Side-chain changes in a minibinder against a DUF3598 protein

The target is a DUF3598 domain-containing protein from Sorangium cellulosum.

Target sequence: MPPTCELIPIRFYFHCGWAIQVDPSFESELLYGGETLRMFDPGERREVSLSSMIYRRHDGAPFTAKEVLDTFPPHEMSGLRYEHEEGQVAGAALWMHGESDDEPEPCWVLMAIMVCPEAGRLARCTIVCKEESDRDWAVDTWRSITRTPPPVQLGPGPATS

Starting binder, the first reference: SKRYNATILAKLAGGKFVRLTLLEDGAFAIYSSKGVDENILDVIADFLTENYDKIFEVEDLEEKLKKKIEKIFEKYSGDYLEEVKKELEKFV

Co-folded model of the target and the binder:
């Protein structure tokens, strides 16, 4: 295990087996009847939203996280792009400057996807930050997303002690 | 800009819901609130995969598919997946 540090991340668990690591000061709430897990620091300078979905193409053809990210897009596609592969998850993300007539202040946004093909699921992760310098933190936070399937019992287990 | 053909919000008992987005390029996404039976969602996803082009021929697709999904969750538990499949097949 990693050694103890001055700061140990905390892990938030979400339905469908998803989990994500954030700073220990973060709080959470469920939005939209539990569709979205919102996590935020007390100053609300950094916010993470996590949603889970089934996503499929009409013929069941395989797809990549990059293709999914490009399907949910928006407007400009300009920004820095990231990819991720670890274990049974793969991801793609776009870091961009967020501007809108509806926003009183500009912000920075990581629009990200994490796919777990064996589960037939993906997670949409949106991270909103006040500062461009939060980019590395946002990418690291998105890359911390894991999925843990339910345990599978394969024959007799070890004796209890 | 968005690239989808239809967005359906099916409201279920107990404040639960399913939101289905059908996309122009032949993809779809299903979101759900906590506690919605995932096996039934998988059967719905299989049906949409197998019949994607046919469903876009259905008149008043959004309202009819919404009602079909609501009926399925009202009438069936996850123990009746074959019945759910048969009920969906009547849609097309």
């Amino acid at each position: 295990m990693p050694p103890t540090c001055e700061l140990i991340p905390i892990r938030f668990y979400f339905h469908c087996g998803w989990a994500i690591q954030v700073d220990p000061s973060f709080e959470s709430e469920l939005l939209y009847g539990g569709e979205t897990l919102r996590m935020f620091d007390p100053g609300e300078r950094r916010e993470v939203s996590l949603s889970s979905m089934i996503y499929r193409r009409h013929d069941g053809a395989p797809f990549t996280a990059k293709e999914v990210l490009d399907t949910f897009p928006p407007h400009e596609m300009s920004g820095l792009r990231y990819e991720h592969e670890e274990g049974q998850v793969a991801g793609a993300a776009l870091w961009m400057h967020g501007e809108s007539d509806d926003e009183p202040e500009p912000c920075w946004v990581l629009m990200a996807i994490m796919v777990c093909p064996e589960a037939g699921r993906l997670a949409r992760c949106t991270i909103v930050c006040k500062e461009e310098s939060d980019r590395d933190w946002a990418v690291d936070t998105w890359r911390s997303i894991t999925r843990t399937p339910p345990p599978v019992q394969l024959g007799p287990g070890p004796a209890t002690s | 800009s968005k690239r989808y053909n239809a967005t359906i919000l099916a409201k279920l008992a107990g404040g639960k819901f399913v939101r289905l987005t059908l996309l122009e390029d032949g993809a779809f996404a299903i979101y759900s609130s906590k506690g919605v039976d995932e096996n039934i969602l998988d059967v719905i996803a299989d049906f949409l995969t197998e019949n994607y082009d046919k469903i876009f021929e259905v008149e008043d697709l959004e309202e009819k598919l919404k009602k079909k999904i609501e009926k399925i969750f009202e009438k069936y538990s996850g123990d009746y997946l074959e019945e759910v499949k048969k009920e969906l097949e009547k849609f097309v």

All structures and binding effects here are computed by a model, not measured.

The first design tries A27V/D42E, and predicted binding holds about steady. On the binder's third strand, Val27 rests against target Tyr55 as alanine does. On its first helix, Asp42 only grazes the target, whereas the longer Glu42 forms a salt bridge with target Arg121. The pair brings no net gain, so neither change is kept.

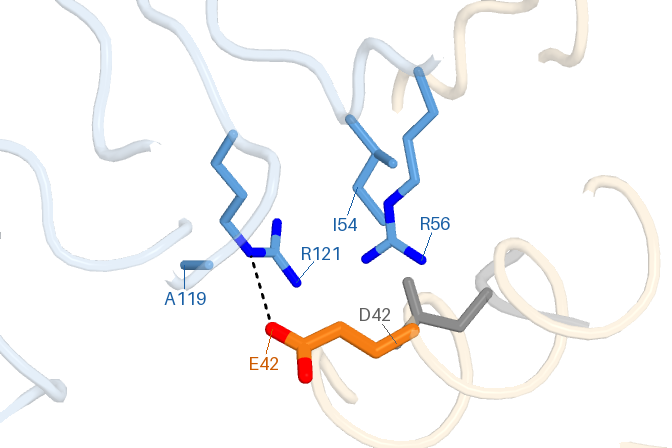
D42E, with the old side chain gray, the new one orange, and target Ile54, Arg56, Ala119 and Arg121 blue. These views use one predicted model apiece and draw its polar contacts as dashes; the discussion ignores those that don't recur across predictions.

Judged against the reference, F17W/L23R improves predicted binding. Both positions lie on the binder's second strand. Phe17 packs against target Tyr32 and Glu35, while the broader Trp17 covers Gly33 and Glu35. Position 23 trades a glancing contact with target Tyr55 for one with His58, and binder Thr49 stops leaning on that histidine. The larger ring may suit this surface, but neither change is tested alone. This design becomes the reference.

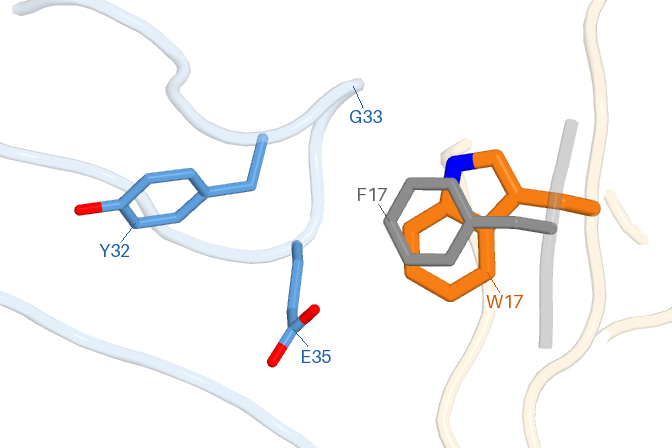
F17W beside target Tyr32, Gly33 and Glu35.

With T49Q, the binder is expected to bind more tightly. Threonine and glutamine at this helix position both hydrogen-bond to target Arg56, but the longer glutamine also lies against target His58. Arg3, in a binder loop, now packs against His58 and hydrogen-bonds to it as well. Better enclosure of that histidine probably explains the gain, and Gln49 is carried forward.

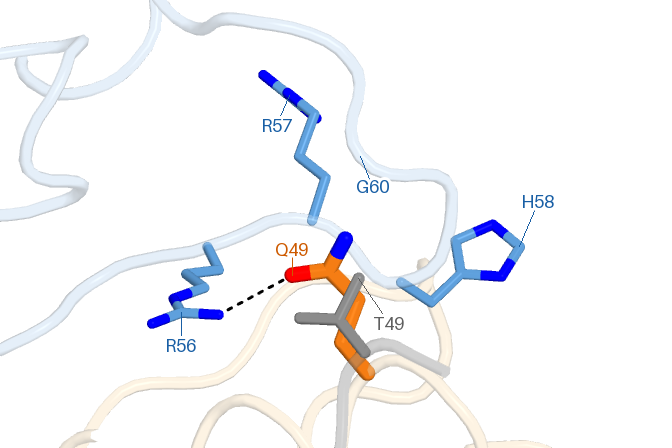
T49Q with target Arg56, Arg57, His58 and Gly60.

In the R19L/E38F design, modelled recognition of the target is about equal to that of the reference. Strand position 19 gives up its salt bridge to target Glu35. In the helix, Glu38 touches target Cys16 and hydrogen-bonds to its backbone, whereas Phe38 merely brushes target Arg121. Binder Lys34 gains a contact with target Gly34. The lost interactions may be dispensable or offset, and the reference stays.

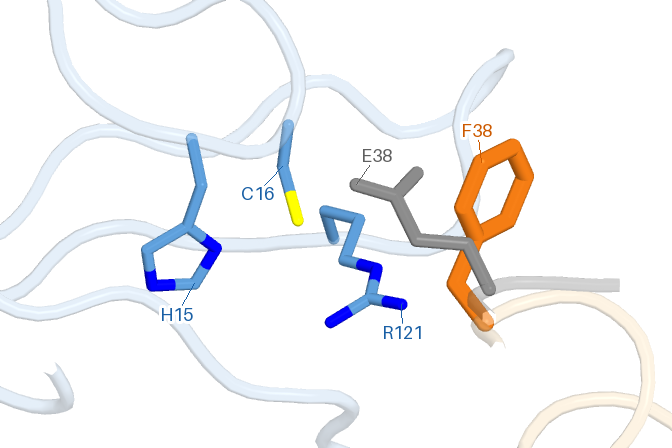
E38F near target His15, Cys16 and Arg121.

Relative to the reference, R3Q makes the predicted interaction weaker. Arg3 reaches from its loop to target His58, but Gln3 finds no lasting partner. Glutamine can form hydrogen bonds too, so its shortcoming may be reach or the missing charge. Arg3 is retained.

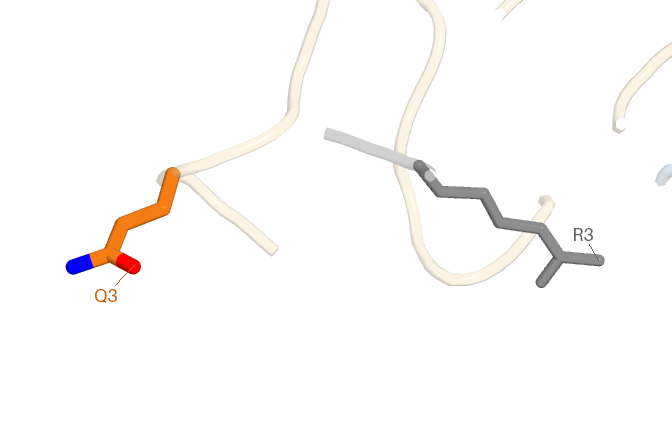
R3Q, with the old binder laid onto the new pose.

R3E likely gives a poorer binder than the reference. Glutamate also loses the hydrogen bond and packing with target His58, and a new hydrogen bond from the backbone of binder Gly26 to that histidine apparently cannot compensate. Since neutral and acidic replacements both fall behind, losing arginine is a simpler explanation than charge repulsion. The change is dropped.

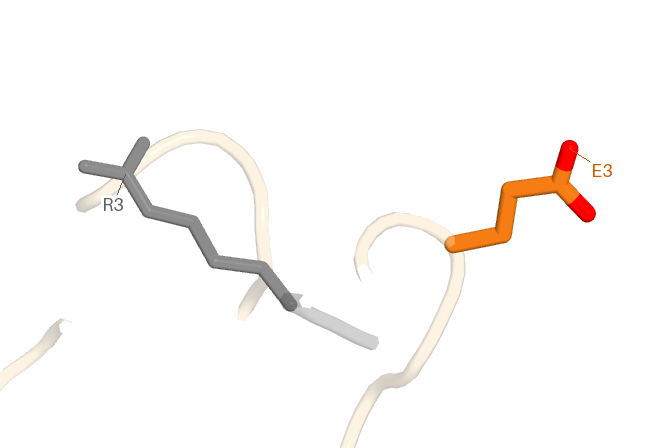
R3E, with the old binder superimposed on the new pose.

The next design tries R3N/W17Y, and binding drops in the model. Asn3 has no hold on target His58. Tyr17 preserves tryptophan's hydrogen bond to the backbone of target Tyr32 and its contact with target Glu35, while adding packing on the former and a hydrogen bond to the latter. The single changes at position 3 make Asn3 the likelier culprit, leaving tyrosine's worth unknown. Neither is kept.

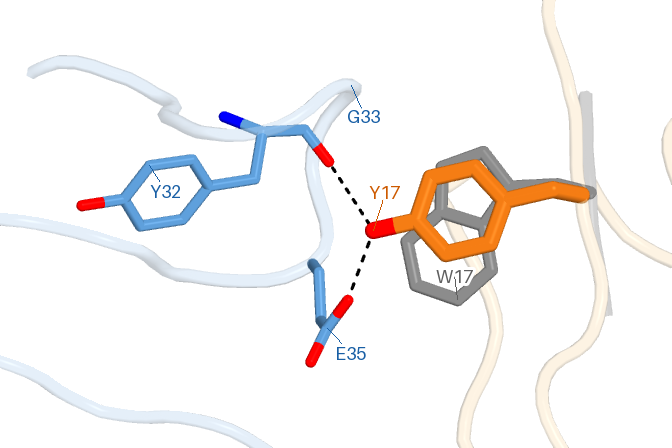
W17Y beside target Tyr32, Gly33 and Glu35.

Compared with the reference, F28W/D46S greatly diminishes predicted binding. Both original residues engage target Arg56: Phe28, on the third strand, pairs with its backbone and packs against it, while Asp46 supplies a salt bridge from the helix. The model cannot place the altered binder reliably, so its contacts cannot be read. Disturbing two partners of one arginine is a plausible cause, and both originals stay.

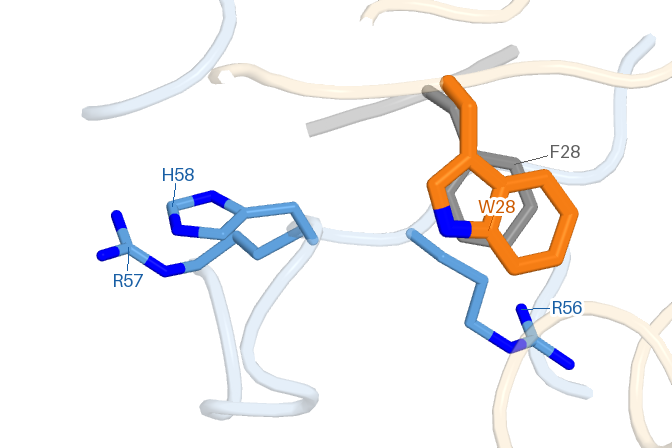
F28W with target Arg56, Arg57 and His58.

With L41E, the binder is expected to bind less tightly. Leu41, in the helix, only skims target Ile54, whereas Glu41 forms a salt bridge with target Arg121. These contacts do not explain the decline. Perhaps placing a charge in a partly nonpolar setting costs more than the bridge returns. Leucine remains.

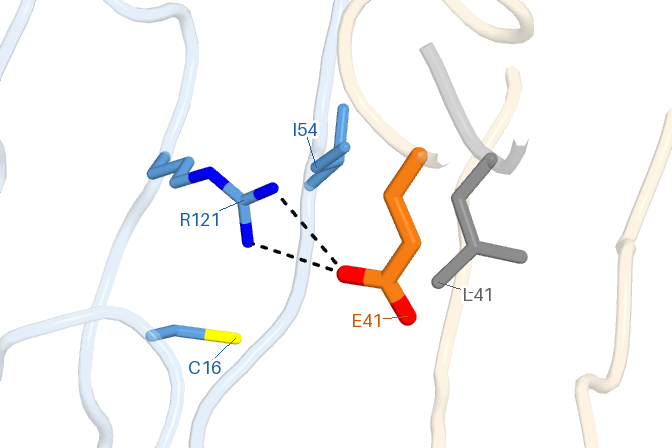
L41E among target Cys16, Ile54 and Arg121.

In the Y31Q/D42E design, predicted recognition of the target improves over the reference. Gln31, on the third strand, keeps tyrosine's packing against target Met53 and adds a hydrogen bond to target Glu35. Asp42 by now bridges to target Arg121, but Glu42, one carbon longer, reaches both Arg121 and Arg56. Elsewhere, binder Arg23 and Lys34 settle against target Thr71 and Gly34 respectively, and binder Glu38 leaves target Cys16. D42E brings no gain alongside A27V, so the benefit here could come from Gln31, the second bridge, or both. This design becomes the reference.

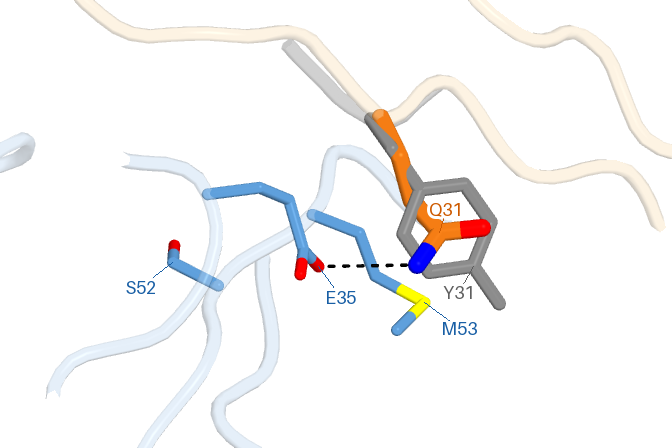
Y31Q with target Glu35, Ser52 and Met53.

Relative to this reference, E42L/Q49F makes the computed interaction far weaker. Leu42 cannot form salt bridges and has only marginal contact with target Ile54 and Arg56. Phe49 spreads over target His58, Asp59 and Gly60 but lacks glutamine's hydrogen bond to Arg56. That arginine thus loses two polar partners, for which extra nonpolar contact seems a poor substitute. Both changes are discarded.

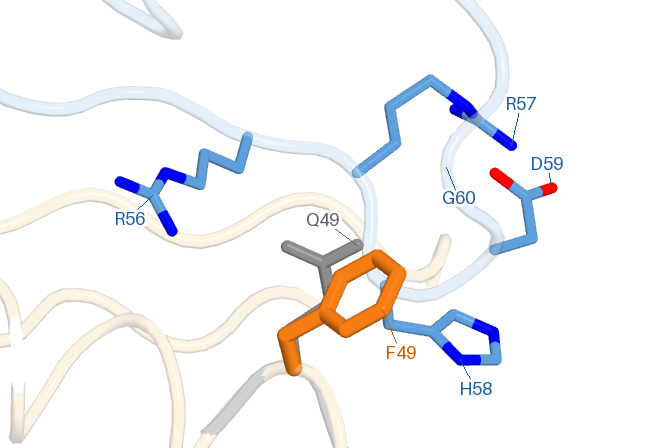
Q49F along the target stretch from Arg56 to Gly60.

F28I/L41W likely yields a far poorer binder than the reference. Ile28 keeps the backbone pairing with target Arg56, but its branched side chain packs against His58 instead. Trp41 gains contact with target Cys16 and Ile54, and binder Glu38 returns to Cys16, while binder Arg3 and Arg23 lose target His58 and Thr71. Removing a flat ring from beside the arginine may be costly, or the bulky tryptophan may shift the binder. Neither change is kept.

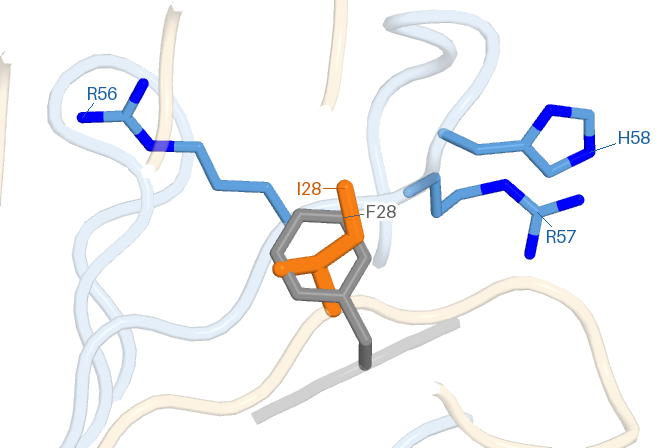
F28I beside target Arg56, Arg57 and His58.

Another design tries Q49E, and modelled binding stays about level. Glu49 still rests on target His58, turns the hydrogen bond with target Arg56 into a salt bridge, and hydrogen-bonds to the backbone of target Gly60. A polar side chain of this length appears sufficient, charged or not. The reference keeps Gln49.

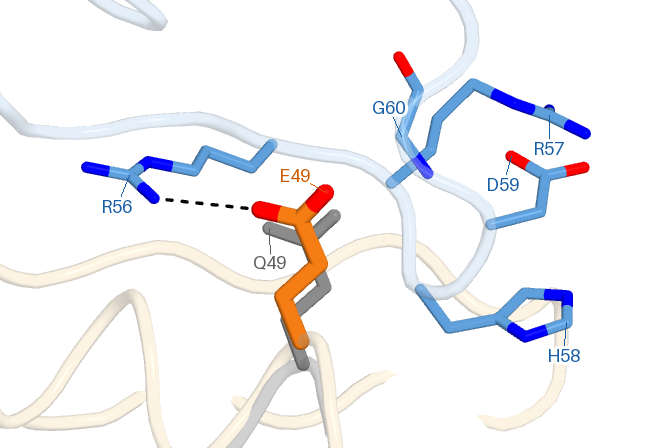
Q49E with the target residues from Arg56 to Gly60.

Judged against the reference, G26N lowers predicted binding. Either residue at this third-strand position pairs with the backbone of target His58. With asparagine, however, binder Arg3 lets go of His58 and binder Arg23 leaves target Thr71. Glycine's small size or backbone freedom may allow those contacts to form, and it is retained.

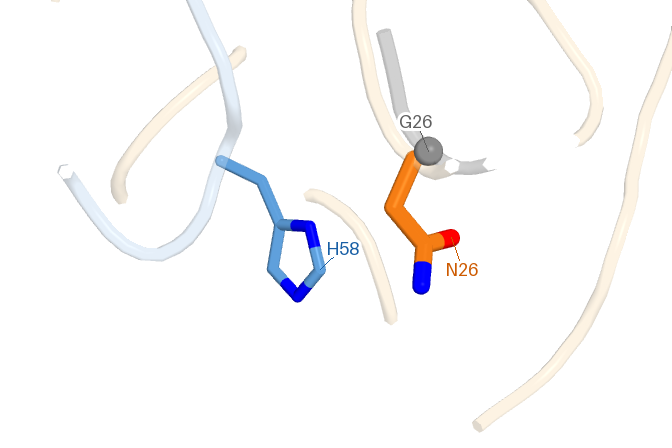
G26N next to target His58.

With R23A/F28Y, the binder is expected to hold the target less tightly. Ala23 lacks arginine's contact with target Thr71. Tyr28 keeps both of phenylalanine's interactions with target Arg56 and also touches His58, yet binder Arg3 loses that histidine and binder Gln49 loses its hydrogen bond to Arg56. The added hydroxyl may crowd this cluster, though its effect cannot be separated from that of Ala23. The reference stands.

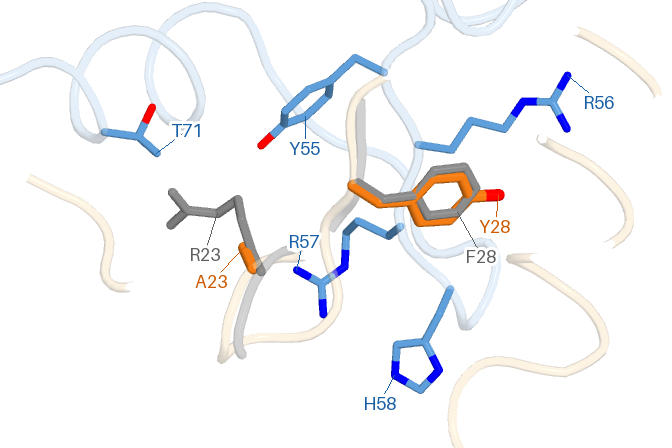
F28Y and R23A with target Tyr55, Arg56, Arg57, His58 and Thr71.

In the R3G/Q49L design, predicted recognition is far poorer than in the reference. Gly3 has no side chain to offer target His58. Leu49 cannot hydrogen-bond to target Arg56 and only skirts the stretch from Arg57 to Gly60, and binder Ala45 also loses contact with Arg56. Loosening the hold on Arg56 and His58 together probably accounts for the large drop. Neither change is kept.

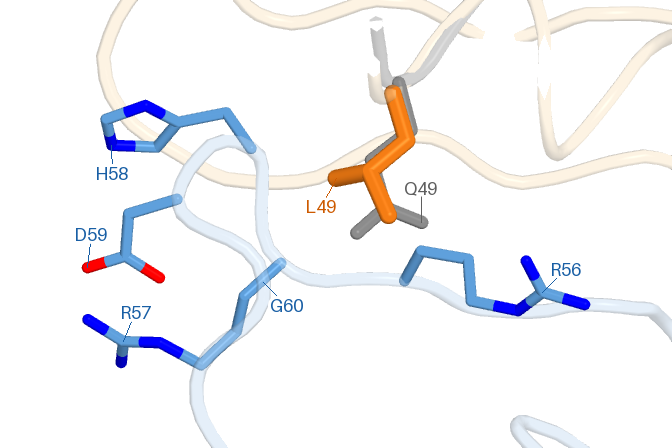
Q49L facing the target residues from Arg56 to Gly60.

The best design overall carries F17W/L23R/Y31Q/D42E/T49Q. It is predicted to bind far better than the start, with a confidently modelled interface.

Final sequence: SKRYNATILAKLAGGKWVRLTLREDGAFAIQSSKGVDENILEVIADFLQENYDKIFEVEDLEEKLKKKIEKIFEKYSGDYLEEVKKELEKFV

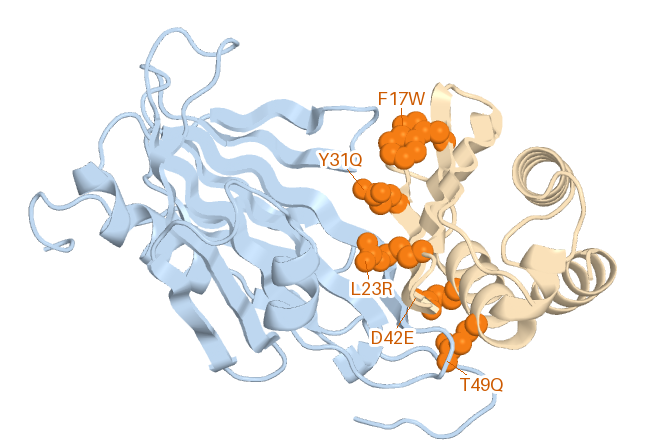
The final complex, with the target pale blue, the binder pale orange, and side chains that differ from the start as orange spheres.

The predictions favor a binder whose third strand pairs, through the backbones of Gly26, Phe28 and Ile30, with target His58, Arg56 and Ile54. Around target Arg56 and Arg121 they favor acidic helix residues, here Glu42 and Asp46, with Glu38 apparently less important. Around target His58 they favor binder Arg3 and a long polar residue, glutamine or glutamate, at position 49. Near target Glu35, binder Trp17 and Gln31 belong to favored pairs of changes, as does Arg23 near target Thr71, though none is tested alone.

The predictions disfavor replacing binder Arg3, or putting asparagine at position 26 or glutamate at 41. On the evidence of paired changes, they also disfavor replacing Phe28 or making positions 42 and 49 nonpolar. Added contacts appear to be of little value when they come at the expense of the network around target Arg56 and His58.